# Mutating a minibinder against a DUF1795 domain-containing protein

The target was a DUF1795 domain-containing protein from Winogradskyella.

Target sequence: MKKLIFLFVLTFSFIAFSQVNKLNFEDVKFDIEVDESIYIHKKENSYFTETQSSAMQFNLLPKSYGELKKRMLESQKESYKEEIEINDVKMLLMRTTQVNDDVEYTIAIYCKEINTNSTLVLNSFYKTEEEKIMKPLIEKAVLSAKLKE

Starting binder sequence: SEFEKELKELDKKLEKVKSLEELFKVMKSFFKVMQKYIDEHVEELSKFLKKIEPVLKKFKKEEGGSLEYAMLLSGYFFMKLIIEVYEPN

Structure prediction before any mutation:
């Protein structure tokens, strides 16, 4: 109960962000293909596993993919930032792992062009030992994501 | 200004953080301030985000493997991405 409340409170949304940048007078909604047999908890654009050990949160950033690529890749090459390609779709990936004696989580942020002036940003985490299961599910979701009419 | 007032209140709360739950509250409040003011005050917001980093580091050794810490760190990196995109070249 305390963990569920904590997780819901931590969910970040860009709805107000869109308002600030003139794209922001209505809630942004996405159509996303998420495996809801695994990510069973949904709130707005956030999806959580039953134990909440993995989450996905989708946001719209009112900056072009080209601008994000320039800012992220040219200034910090040692920060586990790269451009990848999944099914002929280019994305930016920022990936970091908590590494110490007890750290078991991977944090992965994907950025995908959604239209000329905006970028879809997926913020995700999962247990690193579960990567073979969780990473394909997350990548399928980000590939499928599009703005709802 | 209302921005300066809100940021001063966050500074006070951050100085008193003793737990991940308290850090959560500060980071959530900061995100709301960031959403309102990022276009006008990105430099000041960037400075505040940099104050959060050592507080996160303080908890890393004892809490680093916890779900709560992973969520806070994920939120920190997301806010950092936003700041980097909005900062002047």

All structures and binding outcomes here were predicted by computation, and none came from an assay.

## Mutant 1

The short version for I38->F with P88->D was a prediction of far worse binding. Binder I38, in helix 2, had made no consistent target contact, and P88, in the terminal loop, had only grazed target R71. The mutant could not be placed reliably on the target, and such sparse original contacts did not explain why. The starting design was kept.

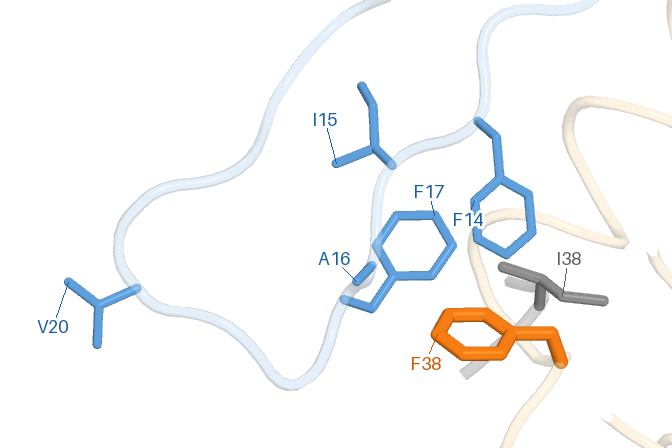
I38->F near target F14, I15 and F17, with the old side chain gray, the new one orange and target residues blue. Only one of the repeated predictions is pictured each time, with dashes for its possible hydrogen bonds; the text goes by what most predictions agree on, which may be fewer bonds.

## Mutant 2

M71->S was classified as reducing predicted affinity. This methionine in the binder's helix 3 had rested against target L7 and F125, and with serine the docking became uncertain. A short polar side chain presumably could not replace that hydrophobic contact in this design, which stayed as it was.

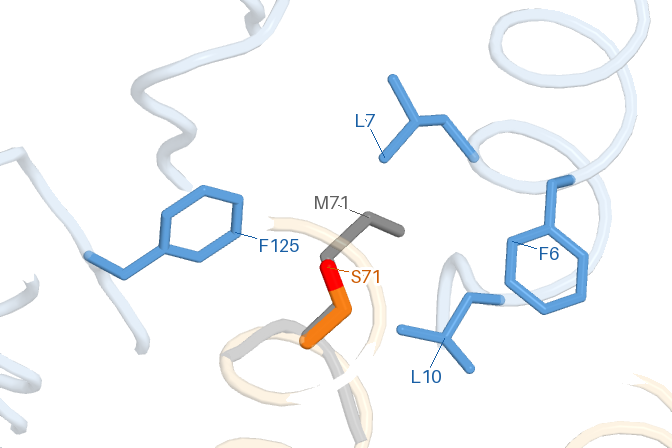
M71->S near target L7, L10 and F125, with the mutant laid onto the earlier pose.

## Mutant 3

The variant carrying L67->M, S74->L and E84->S was predicted to bind less tightly than the best design so far. All three sat in helix 3. Binder L67 had lain against target Q52, S53, Y105 and F125; S74 had touched target I107 and hydrogen-bonded to N123; and E84 had formed a salt bridge with target K81. No dependable complex emerged, the loss could not be assigned to one mutation, and none was kept.

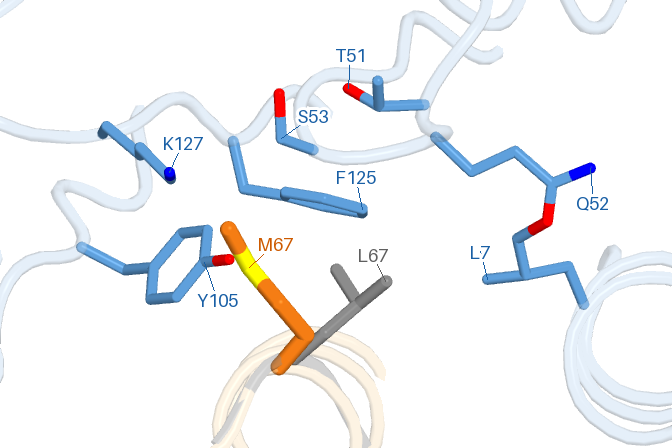
L67->M near target Q52, S53, Y105 and F125, with the mutant laid onto the earlier pose.

## Mutant 4

The computed verdict on E84->A was that it weakened binding. Alanine removed the carboxylate that had paired with target K81, and the binder's placement became unreliable. Since this mutation came alone, it suggested that the salt bridge helped hold helix 3 in position. The glutamate stayed.

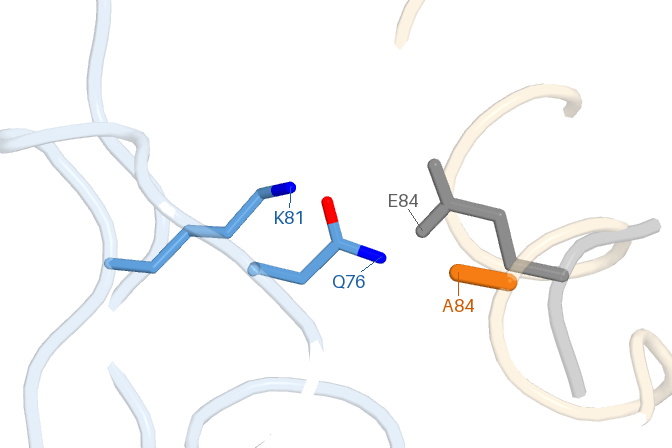
E84->A beside target Q76 and K81.

## Mutant 5

In predicted binding, F77->Y made the binder superior to the best design so far. Like the phenylalanine, the tyrosine in helix 3 lay against target M94 and T96, while binder S74 lost a hydrogen bond to target N123. A hydroxyl could suit a ring at a partly polar site, but it made no new hydrogen bond, so the contacts left the gain unexplained. Y77 was carried forward.

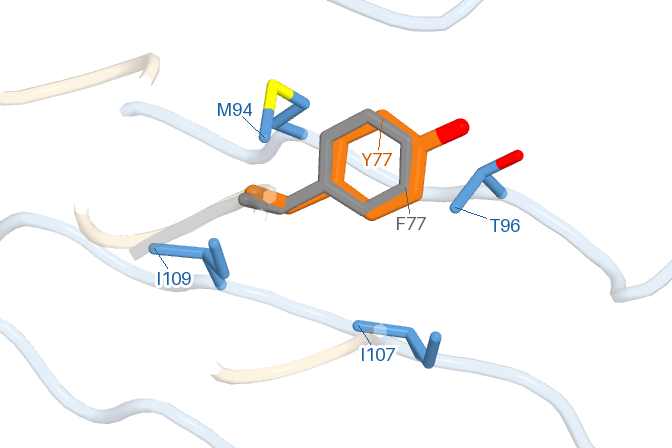
F77->Y among target M94, T96, I107 and I109.

## Mutant 6

Relative to the best design so far, K28->Q was expected to bind about the same. The lysine in helix 2 had only brushed target V9, whereas the glutamine settled against target F12 in a shifted pose. The positive charge seemed dispensable here, but the new contact brought no evident benefit and the mutation was dropped.

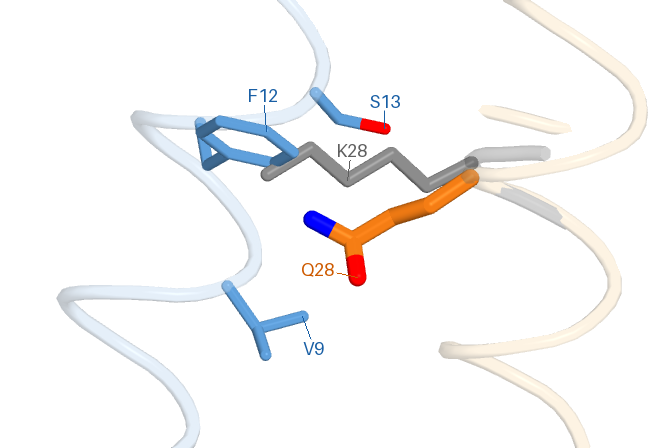
K28->Q near target V9, F12 and S13.

## Mutant 7

For K36->Y, K60->Y and F78->W together, the prediction in short was far worse binding. In helix 2, binder K36 had grazed target N21 and K60 had leaned on target Q98; in helix 3, F78 had nestled among target F14, N59 and V121. No trustworthy binding mode remained. Tryptophan may have been too large for that site, though either tyrosine could also have been responsible. All three were discarded.

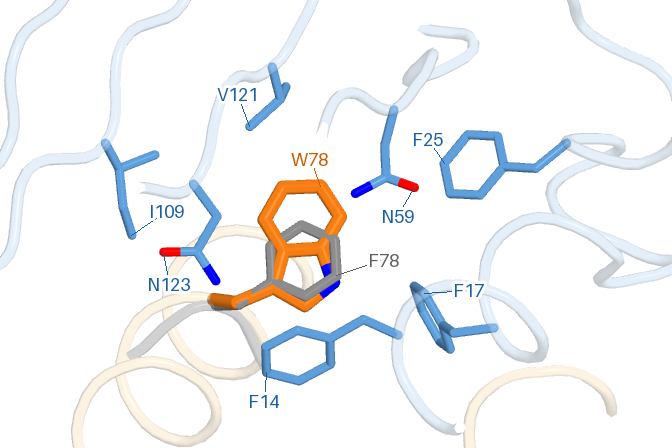
F78->W among target F14, N59, V121 and N123.

## Mutant 8

A70->Y fell into the class of mutations that sharply reduced predicted affinity. The alanine in helix 3 had sat against target Y105. Tyrosine reached target F125 as well, and binder Y69 gained a hydrogen bond to target Q98, but the pose moved. I took this to mean that the helix needed a small residue to lie close to these rings, and that added contacts did not compensate for displacing it. Alanine was retained.

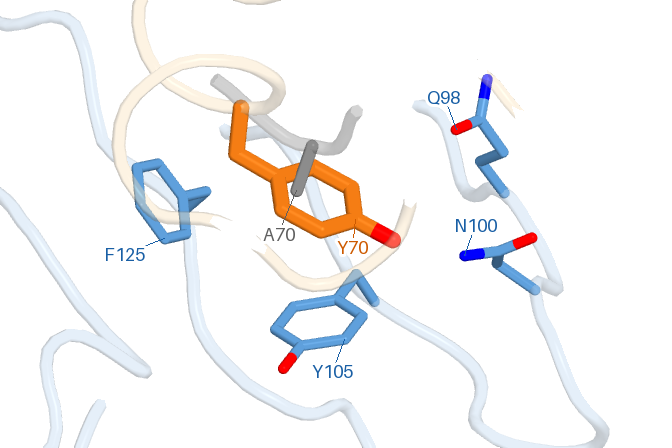
A70->Y beside target Y105 and F125.

## Mutant 9

The F78->S and I82->W variant was modelled as binding far less tightly than the best design so far. In helix 3, serine gave up the ring's contacts with target F14, N59 and V121 for a hydrogen bond to N123. Binder I82 had scarcely reached target L61, whereas tryptophan pressed against L61, M94, I109 and V121.

The pose shifted, and despite some new contacts, binder Q35 left target F17, L67 left Y105, and Y69 left Q98. Moving bulk along the helix may have upset its fit. Neither mutation was kept.

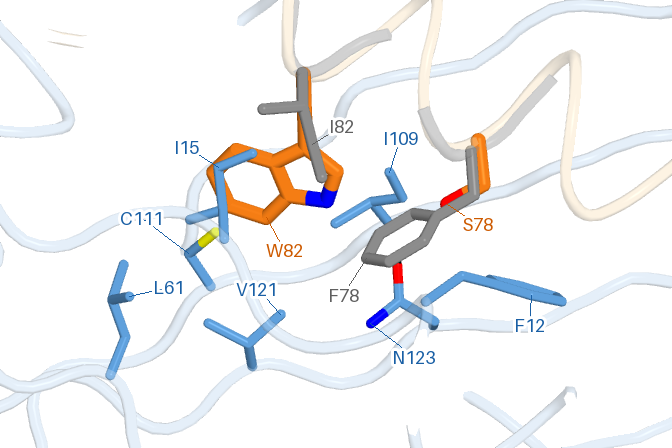
I82->W and F78->S near target L61, I109, V121 and N123, with the old binder laid onto the new pose.

## Mutant 10

The computed expectation was that L67->P with V85->A strengthened binding. Proline kept the leucine's contact with target Y105 but released Q52 and F125. Alanine lost the valine's contacts with target K63 and L68 while preserving a backbone hydrogen bond to R71.

Meanwhile binder A70 reached target F125, and the backbones of binder K60 and K61 hydrogen-bonded to target N100. Proline is well suited to the start of a helix, and smaller residues at both ends of helix 3 may have let it settle better. Both were carried forward, their separate contributions unknown.

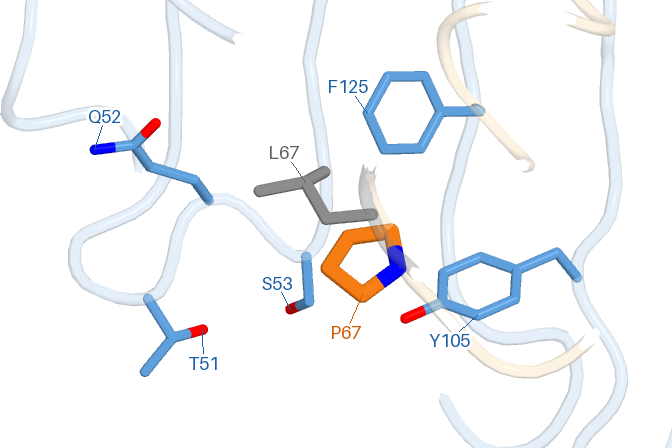
L67->P near target Q52, S53, Y105 and F125.

## Mutant 11

As for binding the target, F24->V with F78->Q presumably left the binder on par with the best design so far, by the prediction. In helix 2, valine kept target F8 but lost L7 and F12. In helix 3, glutamine gave up target F14 and V121, hydrogen-bonded to N59 and lay against N123. Binder Y77 also reached target I107, and I82 reached L61. An amide appeared to be a workable partner for the two asparagines, so position 78 did not strictly need a ring. The pair was not adopted.

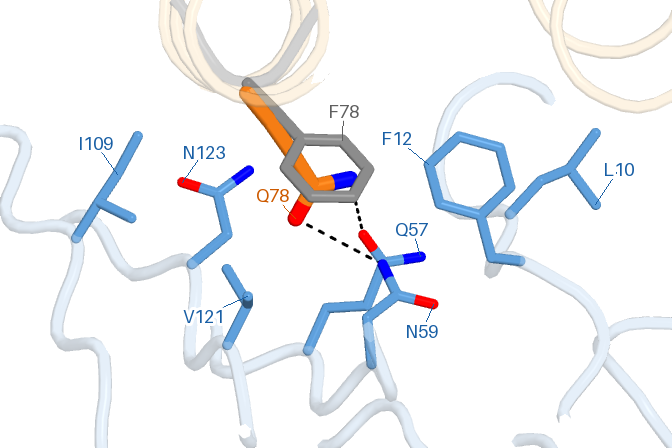
F78->Q near target N59, V121 and N123.

## Mutant 12

Compared with the best design so far, the combination of F24->E, E63->A and G65->S was predicted to bind better. Glutamate at binder position 24 kept target L7 but lost F8 and F12. At the end of helix 2, E63 had made no lasting contact, and its alanine replacement just reached target N100. In the following loop, G65 had skimmed target N100, V103 and Y105, whereas serine rested on V103 and made a backbone hydrogen bond to Y105.

Binder K60 gained a hydrogen bond to the target V99 backbone and contact with N100, and P67 reached target Q52, although binder K61 lost its bond to N100. Firmer anchoring around the loop was a plausible explanation, but no mutation was tested alone. All three were carried forward.

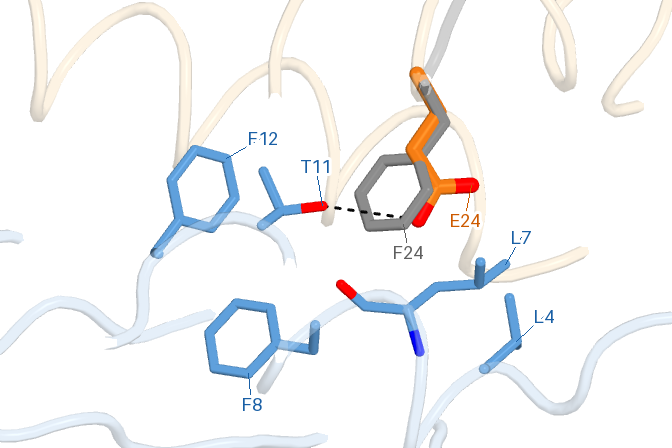
F24->E near target L7, F8 and F12.

## Mutant 13

In brief, K28->Q, K36->Q and M71->S together gave a prediction of little change in binding. Binder K28 had by now been lying along target L7, L10 and T11, while glutamine only skimmed L7 and F8. Position 36 went from no regular contact to a glancing one with target F17. Serine at 71 kept target F125 but lost L4, L7 and F8.

The contacts did not explain why these losses were tolerated when M71->S had cost predicted affinity in mutant 2; the altered background or the glutamines may have mattered. The best design so far was unchanged.

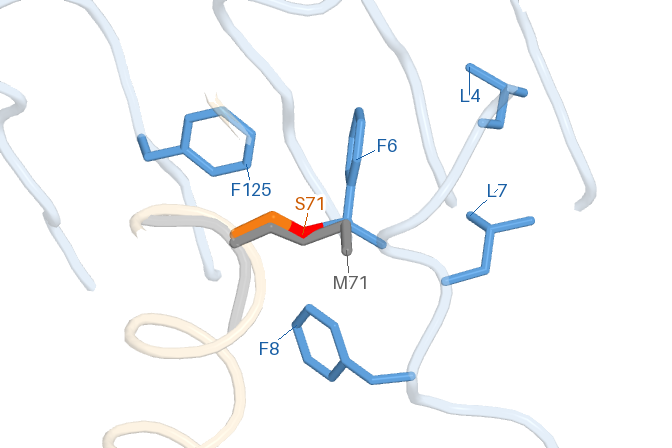
M71->S near target L4, L7, F8 and F125.

## Mutant 14

The double mutant D39->N and E84->P was classed as lowering computed affinity. Binder position 39, in helix 2, lost only a faint contact with target N21. Proline at 84 lost the salt bridge to target K81 and merely grazed R71, though binder F78 gained contact with target N123. The result agreed with mutant 4 on the value of the glutamate, and proline might also have distorted the helix. Neither was retained.

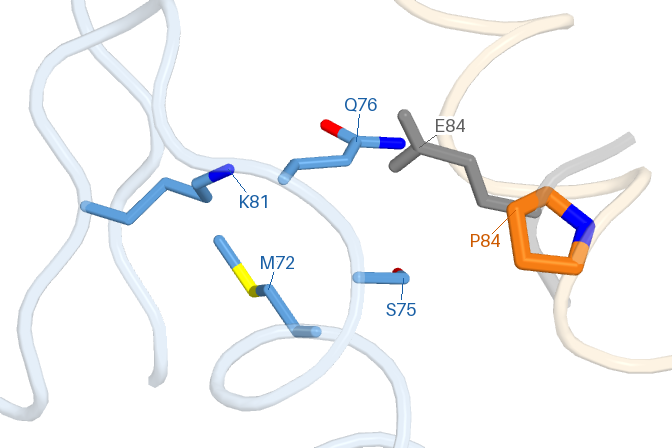
E84->P near target M72, Q76 and K81.

## Mutant 15

With Q35->M, Y69->F and Y77->F, the binder was predicted to hold the target far less tightly than the best design so far. The pose shifted, taking binder position 35 from target I15 to L61, P62 and K63. F69 lost target Q98 and hardly reached N100, while F77 kept target T96 but exchanged M94 for I109.

Binder F31 lost target F12, and K60 lost Q98 and its backbone bond to N100. Binder S65 gained a hydrogen bond to target D101, and D39 paired with target K63 but approached the like-charged E67. Reversing mutant 5 probably contributed, although the size of the drop could not be pinned on it. The set was rejected.

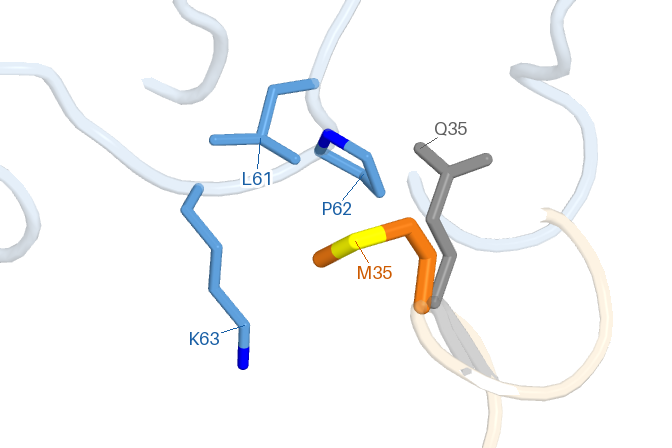
Q35->M beside target L61, P62 and K63, with the old binder laid onto the new pose.

## Mutant 16

The model's estimate was that Y86->D greatly weakened binding. The tyrosine at the end of helix 3 had lain against target K63, and aspartate formed a salt bridge with that lysine instead. Farther away, binder K60 and S65 lost their backbone hydrogen bonds to target N100 and Y105, and P67 lost target Q52. An exposed ion pair was apparently a poor substitute for a ring against the lysine's aliphatic stem. Y86 stayed.

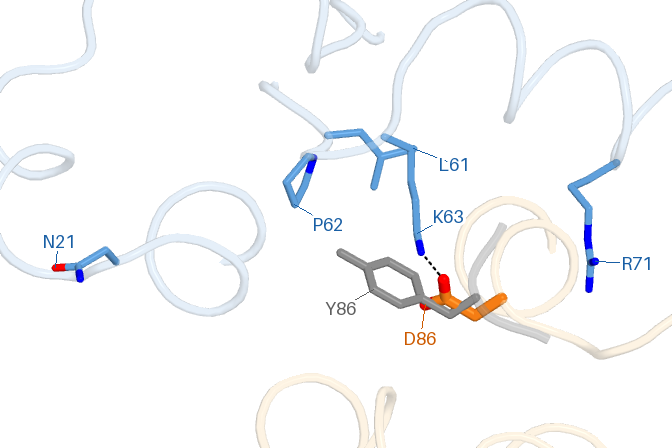
Y86->D near target P62, K63 and R71.

## Mutant 17

In terms of modelled binding, K32->Q with M71->S made the binder inferior to the best design so far. Position 32, in helix 2, lost its contact with target I15, and serine at 71 again kept only target F125. Binder K60 and S65 also lost their hydrogen bonds to target V99 and Y105. Since M71->S had been tolerated in mutant 13, its cost seemed to depend on the accompanying mutations, and K32->Q may have mattered here. Both were dropped.

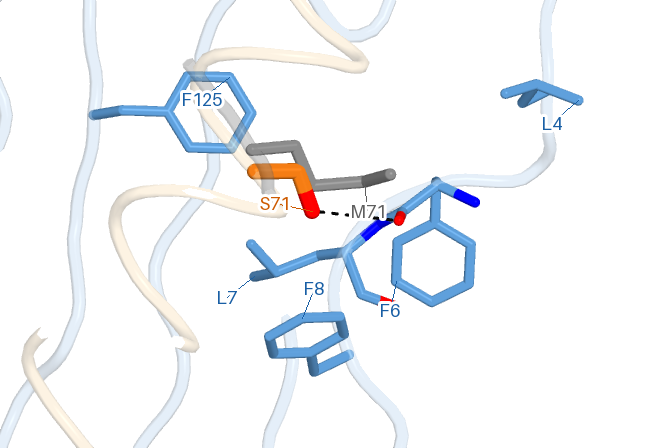
M71->S beside target L4, L7, F8 and F125.

## Mutant 18

Relative to the best design so far, F31->Y, S66->N and M71->V together were predicted to bind worse. The ring at binder position 31, in helix 2, moved from target F12 to F14, while loop position 66 still only brushed target Y105. Valine at 71 kept target F125 but lost L4, L7 and F8, and the binder G64 backbone gained a hydrogen bond to target N100. Valine seemed to lack methionine's reach, though its share of the loss was unknown. None was adopted.

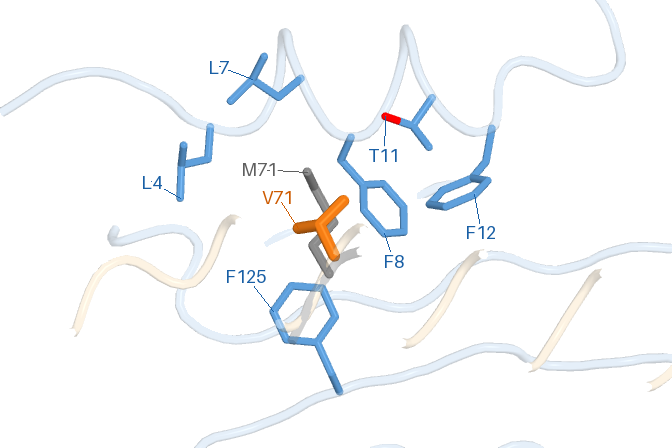
M71->V near target L4, L7, F8 and F125.

## Mutant 19

The short version for K61->P, S65->G and M71->A was a forecast of worse binding. Binder position 61 had lacked a stable contact, and with proline its backbone hydrogen-bonded to target N100. Glycine at 65 only skimmed target N100, V103 and Y105, losing the bond to Y105, and alanine at 71 retained only target F125.

Binder G64, K80 and L81 gained contacts with target N100, Y80 and V121, respectively, but K60 lost its packing against target Q98 and N100, and P67 lost Q52. A looser loop and a shorter side chain at 71 could both have contributed. These mutations were not kept.

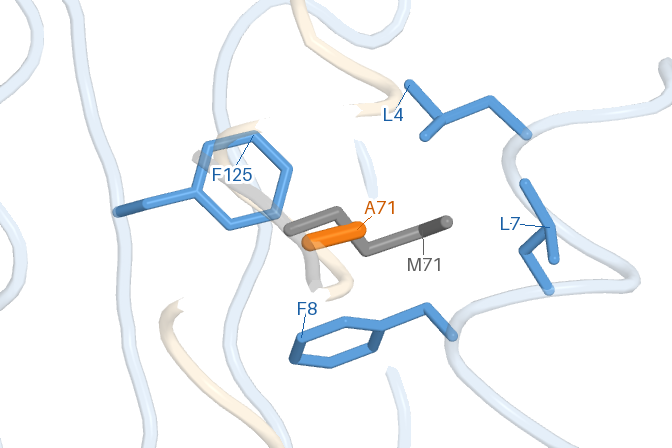
M71->A near target L4, L7, F8 and F125.

## The best design and what the target wanted

The best design overall was mutant 12, carrying F24->E, E63->A, G65->S, L67->P, F77->Y and V85->A. It had a confidently modelled interface and was predicted to bind far better than the start.

Final binder sequence: SEFEKELKELDKKLEKVKSLEELEKVMKSFFKVMQKYIDEHVEELSKFLKKIEPVLKKFKKEAGSSPEYAMLLSGYYFMKLIIEAYEPN

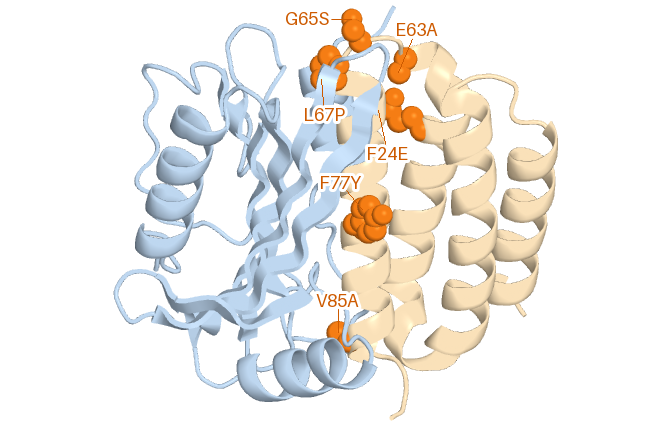
The final complex, with the target pale blue, the binder pale orange and side chains that differ from the start as orange spheres.

The predictions favored an interface carried by binder helix 3. Single mutations supported a small A70 against target Y105 and F125, Y77 over target M94 and T96, an acidic E84 opposite target K81, and an aromatic Y86 along target K63. The long, hydrophobic M71 was the safest choice against target L4, L7, F8 and F125, although serine was tolerated in one combination. At binder position 78, phenylalanine or, in one pairing, glutamine suited the site beside target N59.

The predictions also favored anchoring the preceding turn, with binder K60 at target Q98, V99 and N100, and S65 at target V103 and Y105. Support for S65, like that for the compact P67 and A85, came only from combined mutations. Helix 2 lay along the target's hydrophobic N-terminal stretch, where binder positions 24 and 28 appeared forgiving.

The changes to avoid, by these predictions, were bulk at binder position 70, loss of the acid at 84 and aspartate in place of the ring at 86, with tryptophan at 78 or 82 also suspect. Extra contacts were no help when they came with helix 3 unseated or the turn loosened.